# A minibinder against a bacterial cyclic nucleotide-binding domain-containing protein

The starting design was a 67-residue minibinder whose three helices lay against a mostly helical face of its target, a bacterial cyclic nucleotide-binding domain-containing protein.

Target sequence: MLLTVERVAHLRHVSLFSATPDRVLAGVASVLDEVEFLPGEVLIRVGDIEDWLFVIVNGNVDVVRPDRRVELGPGSVVGELAVLDPRPRSATVTALTPVLAFRLSKPAFDEAVRTRPEVALGVIAELVGRLRENHQGSPG

Starting design: QDEDAKEVLREFRQIMQEMKESDDDDEENEFITELAESIFESLEEAFEQGNYELILELLYFLLALLQ

Folding the sequences together gives this model.
Amino acid sequence: MLLTVERVAHLRHVSLFSATPDRVLAGVASVLDEVEFLPGEVLIRVGDIEDWLFVIVNGNVDVVRPDRRVELGPGSVVGELAVLDPRPRSATVTALTPVLAFRLSKPAFDEAVRTRPEVALGVIAELVGRLRENHQGSPG
Amino acid sequence: QDEDAKEVLREFRQIMQEMKESDDDDEENEFITELAESIFESLEEAFEQGNYELILELLYFLLALLQ
């Protein structure tokens, strides 16, 4: 089990939390699950409706989408929008090595927001930025 | 904890200011910027009133716009 300070360090890599101060992220860190996967086990299956994201702490995963395939390692985040709005998953994520991950579910995120609404303010700020970028395209 | 909220609201205001400065008179960009301003004003009020349900509603409304 990782210490709260280590959990916050990993949460800083979740792009939804990039506008959220570290001291606010301690509340999110307190509601994370630590989960392990064996090689070949599926973290996320395309088409399933699930309500959690994963932050990869150790190990590598394979992310397969209809149009591309990528390998991700420690510090990577998969499925981050599901914690806000569960929808059919767009990719299958499979462990390539033994994987240690943090899992954050939507109920846990909602509880963290209820306790520290600053979490939601930071996420909203990030989403507003994404809305602008999606409309205008990426600047070079 | 009030300092945490003020810090986040300042970051949000900065993002909105950057959006305004980068508008190129596109009608859709102006609409998105005005919507972001309306969301920010509602968030400030909801946070001051402790209305966390409204904060979550605004979050999910914004997420729906992105999808």

In the middle, binder F12, L43, L59 and L62 gathered around target I124, part of a hydrophobic strip that included L121, L127 and V128. At the edges, binder D4 paired with target R23, and binder Y60 hydrogen-bonded to target K106 and D110. All structures and binding changes here came from computation, and none was measured. Every swap was made in the binder, on the best design so far, called the parent sequence.

1. The first trial combined E11→K, I15→T and D25→E. I15 had rested on target A125, while the other two had no lasting contact. The predicted effect on binding was about neutral, and the parent sequence stayed. The variant could not be placed reliably, so its contacts offered no explanation.

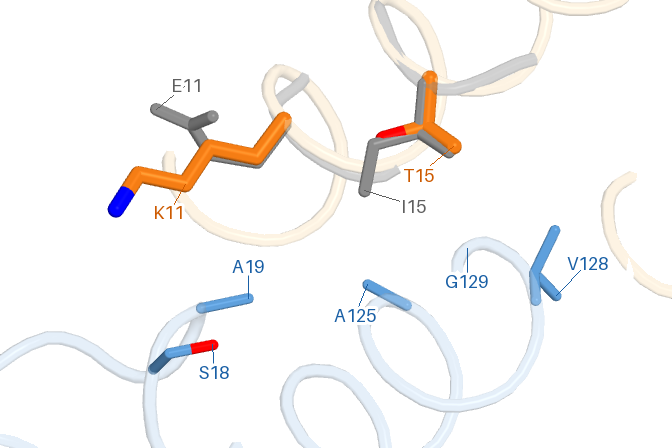
I15→T and E11→K near target A19, A125 and V128, with old side chains gray, new ones orange and target residues blue. Here and below, any dashes link polar atoms that lie close in one sampled model; only those that persist from model to model count as bonds in the text.

2. Next came V8→Y and L63→M. V8 had touched target P21 and L121, and L63 had lain against target L81, L84 and D85. Introduced into this binder, the pair was a roughly neutral change for predicted binding and was set aside. How either new side chain sat remained uncertain.

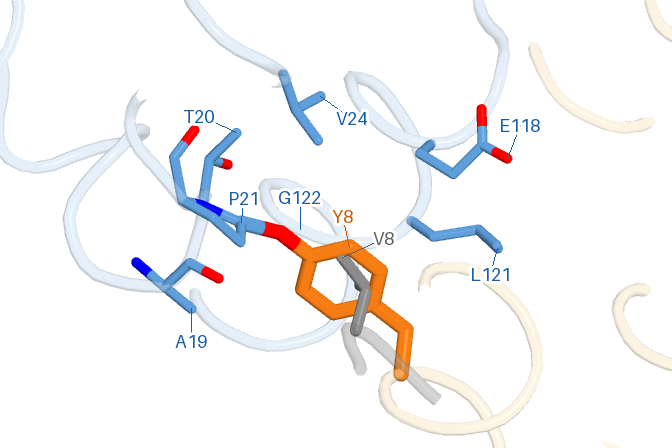
V8→Y near target P21, V24, E118 and L121.

3. This trial made E3→N, A5→G and Y60→F. E3 had no steady partner, A5 had touched target E118, and Y60 had leaned on target L84 while hydrogen-bonding to K106 and D110. The computed outcome was no real change in binding, so the parent sequence stood. Lacking the hydroxyl, F60 lost both bonds and lay on target D85. Binder Y52 gained a hydrogen bond to target R114, which may have compensated.

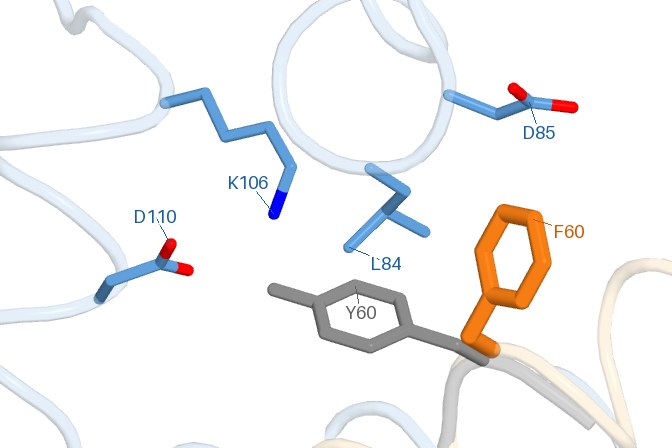
Y60→F beside target L84, D85, K106 and D110.

4. Then came A5→S, A36→L and Y52→N. A5 had sat on target E118, A36 had grazed target V128, and Y52 had rested on target P117. Given these swaps, the variant was expected to surpass the parent sequence in binding, and it took over that role. N52 kept P117 and hydrogen-bonded to the backbone of target R114, while binder E53 gained a salt bridge to the same arginine. S5 and L36 made little or no contact. The compact amide plausibly suited this edge, though it was not tested alone.

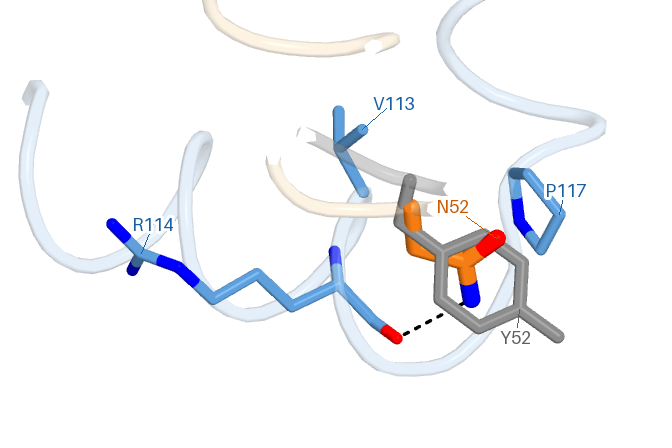
Y52→N beside target V113, R114 and P117.

5. The swaps here were F47→K, L59→F and Y60→F. F47 had covered target P117 and L121, L59 had nestled against target F109, A120 and V123, and Y60 had hydrogen-bonded to target D110. The thing to know about this set is that it greatly weakened the predicted interaction, and it was dropped. No dependable structure emerged. A charge on a hydrophobic patch, or crowding at position 59, could have been responsible.

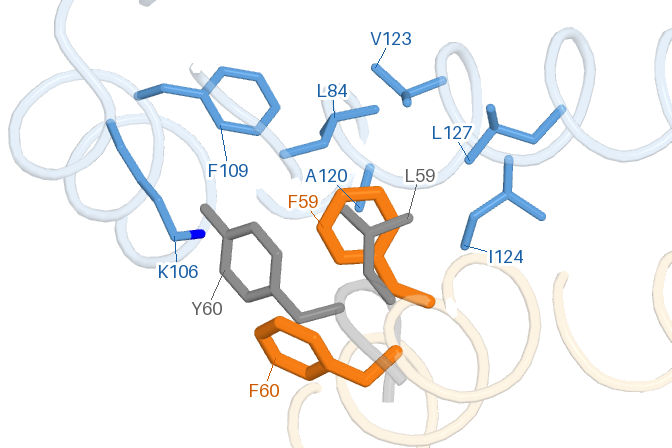
L59→F and Y60→F among target L84, K106, F109 and V123.

6. This trial brought V8→L, S22→E and N29→Y. V8 had touched target L121 and A125, S22 had brushed target H135, and N29 by then had no steady contact. The effect on modelled binding was positive, and all three were carried forward. L8 reached target P21, E118 and L121, and Y29 lay against target H135. E22 formed a salt bridge with target R132 and a hydrogen bond with Q136. Fuller packing and the matched charge may both have helped.

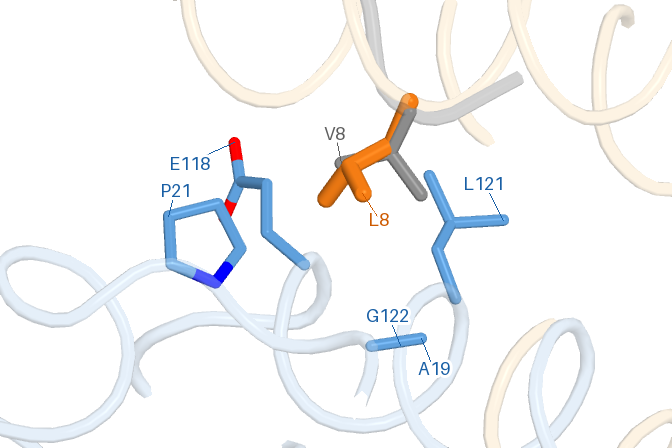
V8→L near target P21, E118 and L121, with the old binder laid onto the new pose.

7. L43→F, E53→A, L59→G and L63→Q arrived together. L43 had touched target L121 and I124, and E53 had paired with target R114. L59 had sat among target F109, A120, V123 and I124, and L63 against target L84 and D85. In this binder, the swaps were a large setback for predicted binding and were discarded. The pose was unresolved, but stripping away a central leucine and a salt bridge seemed a likely cause.

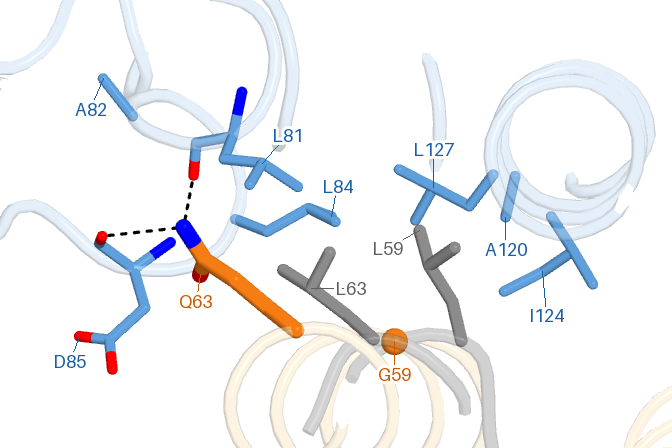
L59→G and L63→Q near target L84, D85, A120 and I124.

8. E18→K and E22→R reversed two charges. Both glutamates had formed salt bridges with target R132. The outcome was a predicted loss of binding, and the glutamates stayed. K18 put a positive charge near R132, while R22 hydrogen-bonded to the backbone of target H135. That bond probably could not repay the exchange of attraction for repulsion.

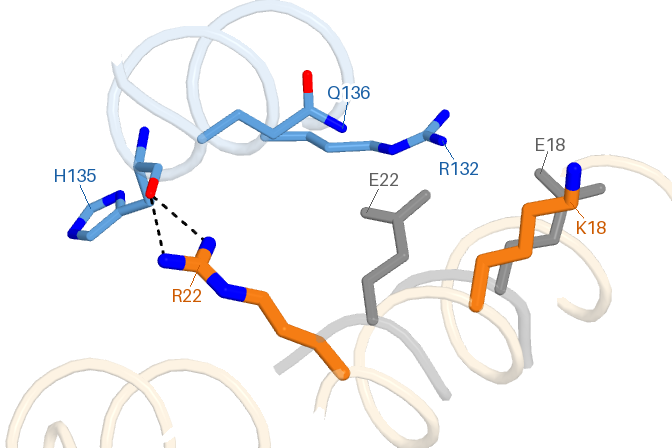
E22→R and E18→K near target R132, H135 and Q136.

9. D2→Y and L9→Y put tyrosines into the first helix. D2 had skimmed target E118, and L9 had pressed on target L121. With these swaps, the variant was expected to fall short of the parent sequence in binding, and it was not kept. Neither tyrosine found a steady partner, and binder F12 lost target V128, suggesting looser packing along the hydrophobic strip.

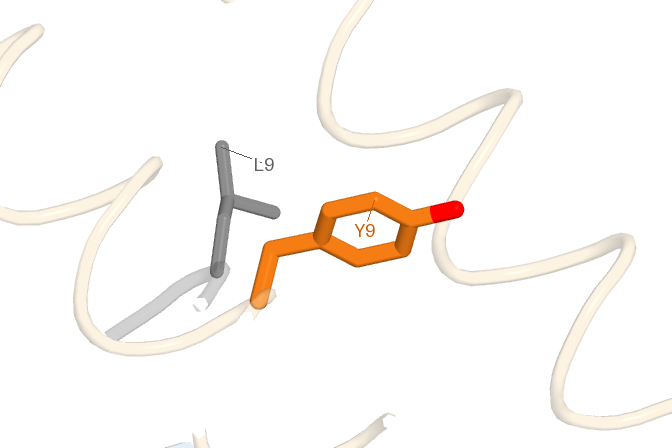
L9→Y, with the old binder laid onto the new pose and no target residue near enough to draw.

10. In the third helix, the swaps were L58→I and L62→V. L58 had no regular contact, while L62 had touched target I124 and L127. The thing to know is that this pair strengthened the modelled interaction and entered the parent sequence. V62 kept only I124, but binder L63 picked up target L127, binder Y29 reached target L131, and binder E7 paired with target R23. The swaps may have let the binder settle differently, though their shares could not be separated.

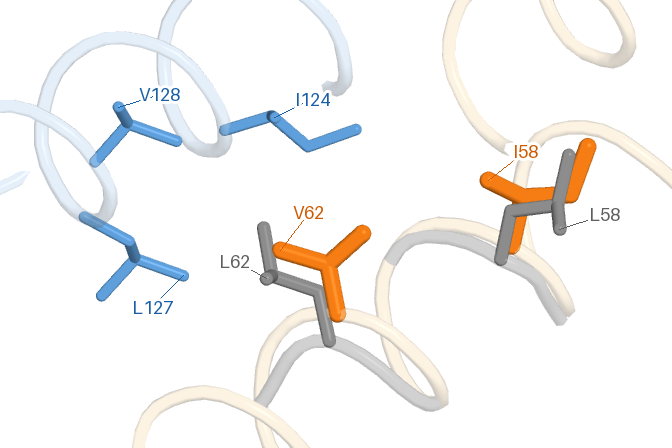
L62→V and L58→I with target I124, L127 and V128.

11. This trial joined L36→I, L43→F, N52→H and Q67→S. L36 had touched target V128, and L43 target L121 and I124. N52 had hydrogen-bonded to the backbone of target R114, and Q67 to target D85. The predicted effect on binding was strongly negative, so none was retained. I36, F43 and H52 kept the old partners, while S67 lost its bond and only grazed target R87. Binder E7 and D26 lost polar links to target R23 and H135, but other contacts appeared, leaving the size of the drop poorly explained.

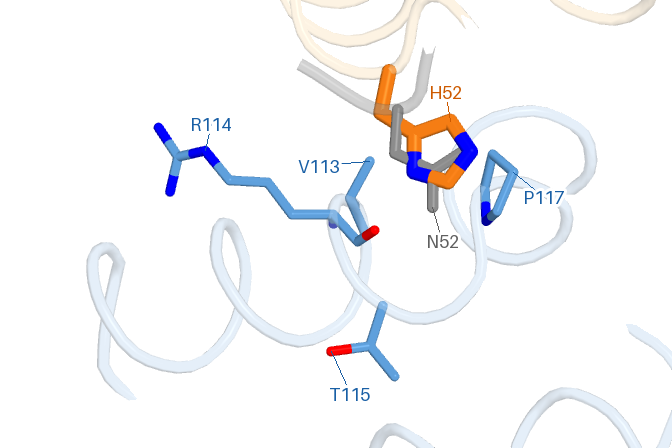
N52→H beside target V113, R114 and P117.

12. D26→E and E53→D changed length while keeping charge. D26 had hydrogen-bonded to target H135, and E53 had paired with target R114. Introduced together, they were a major setback for computed binding and were left behind. D53 kept the salt bridge, but E26 lost H135, and binder M19 and L66 came away from target V128. Side-chain reach apparently mattered at one or both positions.

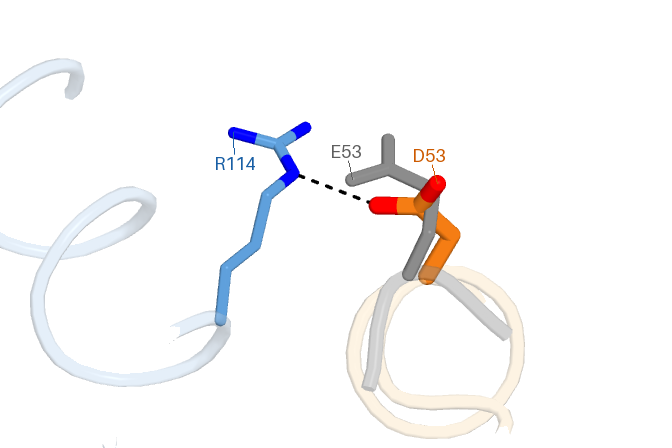
E53→D beside target R114.

13. Next were D4→E and I55→L. D4 had formed salt bridges with target R23 and R116, and I55 had touched target P117. The modelled outcome was a loss of binding, and the parent sequence remained. L55 still met P117, and E4 held R23 but lost R116. The shorter aspartate perhaps fitted better between the two arginines.

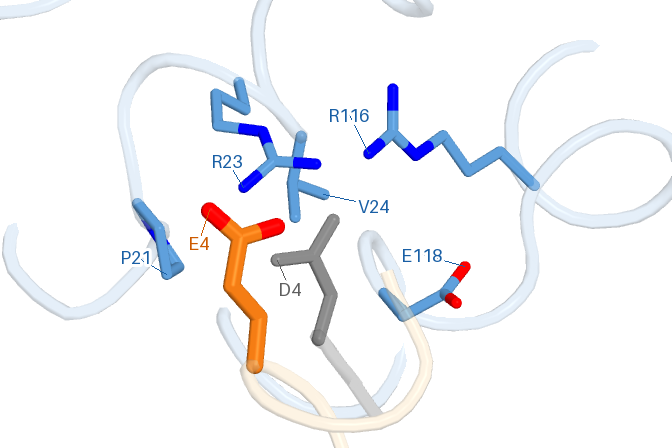
D4→E among target P21, R23, R116 and E118.

14. This trial combined Q1→S, E11→K, I15→T and L63→R. Q1 had brushed target R116 and E118, and E11 had no steady partner. I15 had touched target R132, and L63 target L84 and L127. Given these swaps, the variant was expected to bind better than the parent sequence, and it replaced it. R63 kept L84 and formed a salt bridge with target D85, despite the like charge of target R87 nearby. The backbone of S1 hydrogen-bonded to target E118. E11→K and I15→T had belonged to a neutral set in trial 1, which hinted that the new polar links supplied the gain.

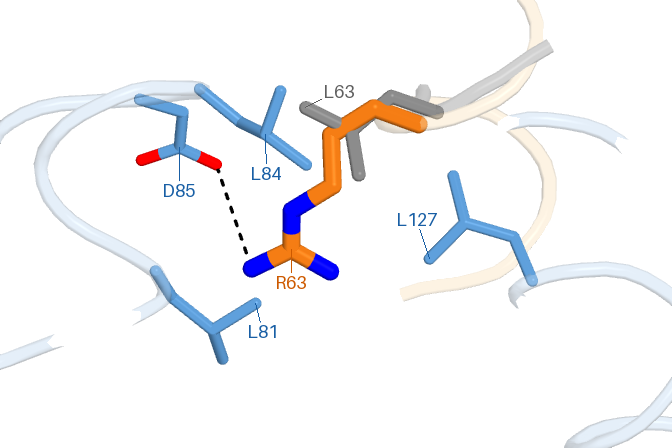
L63→R near target L81, L84, D85 and L127.

15. Then came M16→Q, F47→Y, L56→I and V62→I. M16 had no lasting contact, and F47 had covered target P117, E118 and L121. L56 had touched target D110, V113 and R114, and V62 target I124. The point about this set is that it weakened the predicted interaction, and it was not adopted. Y47 merely skimmed L121, and I56 lost D110. I62 added target L127 and V128, so broader contact there was no guarantee. The hydroxyl of Y47 may have suited its largely nonpolar spot poorly.

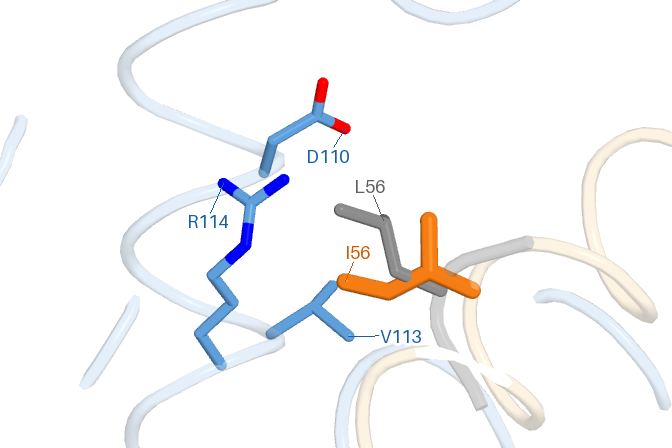
L56→I beside target D110, V113 and R114.

16. The swaps here were E18→K, E41→P and F47→V. E18 had paired with target R132, E41 had no steady partner, and F47 had spanned target P117, E118 and L121. The effect on computed binding was sharply negative, and the parent sequence stayed. With no trustworthy pose, charge repulsion, a helix disrupted by proline and the missing ring all remained possible causes.

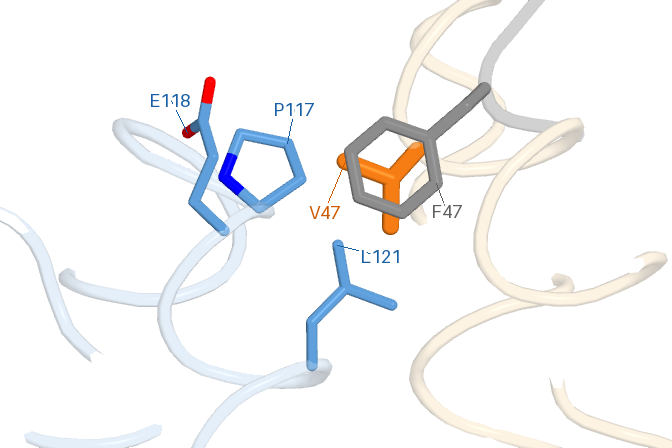
F47→V near target P117, E118 and L121.

17. This trial made M19→D, L36→M, L59→Y and V62→M. M19 and L36 had both touched target V128. L59 and V62 had shared target I124, with L59 also meeting target F109, A120 and V123. In this binder, the set was a severe setback for predicted binding and was rejected. The variant could not be positioned with confidence. As in trial 5, a ring at position 59 may have been too bulky, though an aspartate near V128 could also have been costly.

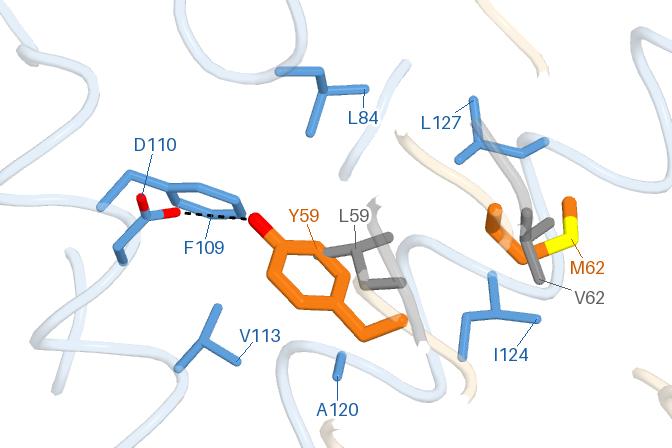
L59→Y and V62→M among target F109, A120, I124 and L127.

The best design overall came from trial 14 and carried the swaps of trials 4, 6, 10 and 14. It was predicted to bind far better than the start, and its modelled interface was a confident one.

Final design: SDEDSKELLRKFRQTMQEMKEEDDDDEEYEFITELLESIFESLEEAFEQGNNELILEILYFVRALLQ

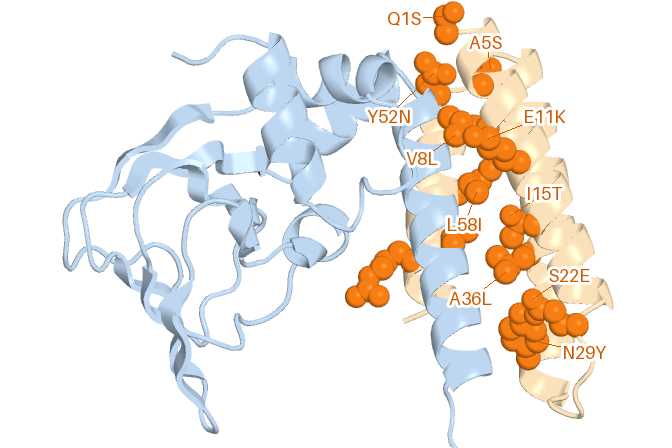
The final complex, with the target pale blue, the binder pale orange and side chains that differ from the start as orange spheres.

The predictions favored a hydrophobic center, with binder L8, L9, F12, L43, F47, L59 and V62 covering the target helix from P117 to V128. Leucine at 59 and phenylalanine at 47 looked worth preserving: every variant that replaced either fared worse, although each carried other swaps too.

Around that center, they favored polar side chains of matching charge and reach. Binder D4 met target R23 and R116, binder E18 and E22 met target R132, and binder N52 and E53 met target R114. Binder D26 and Y29 lay against target H135, and binder R63 paired with target D85. They argued against positive charges facing target R132, against rings or glycine at binder position 59, and against assuming that aspartate and glutamate are interchangeable.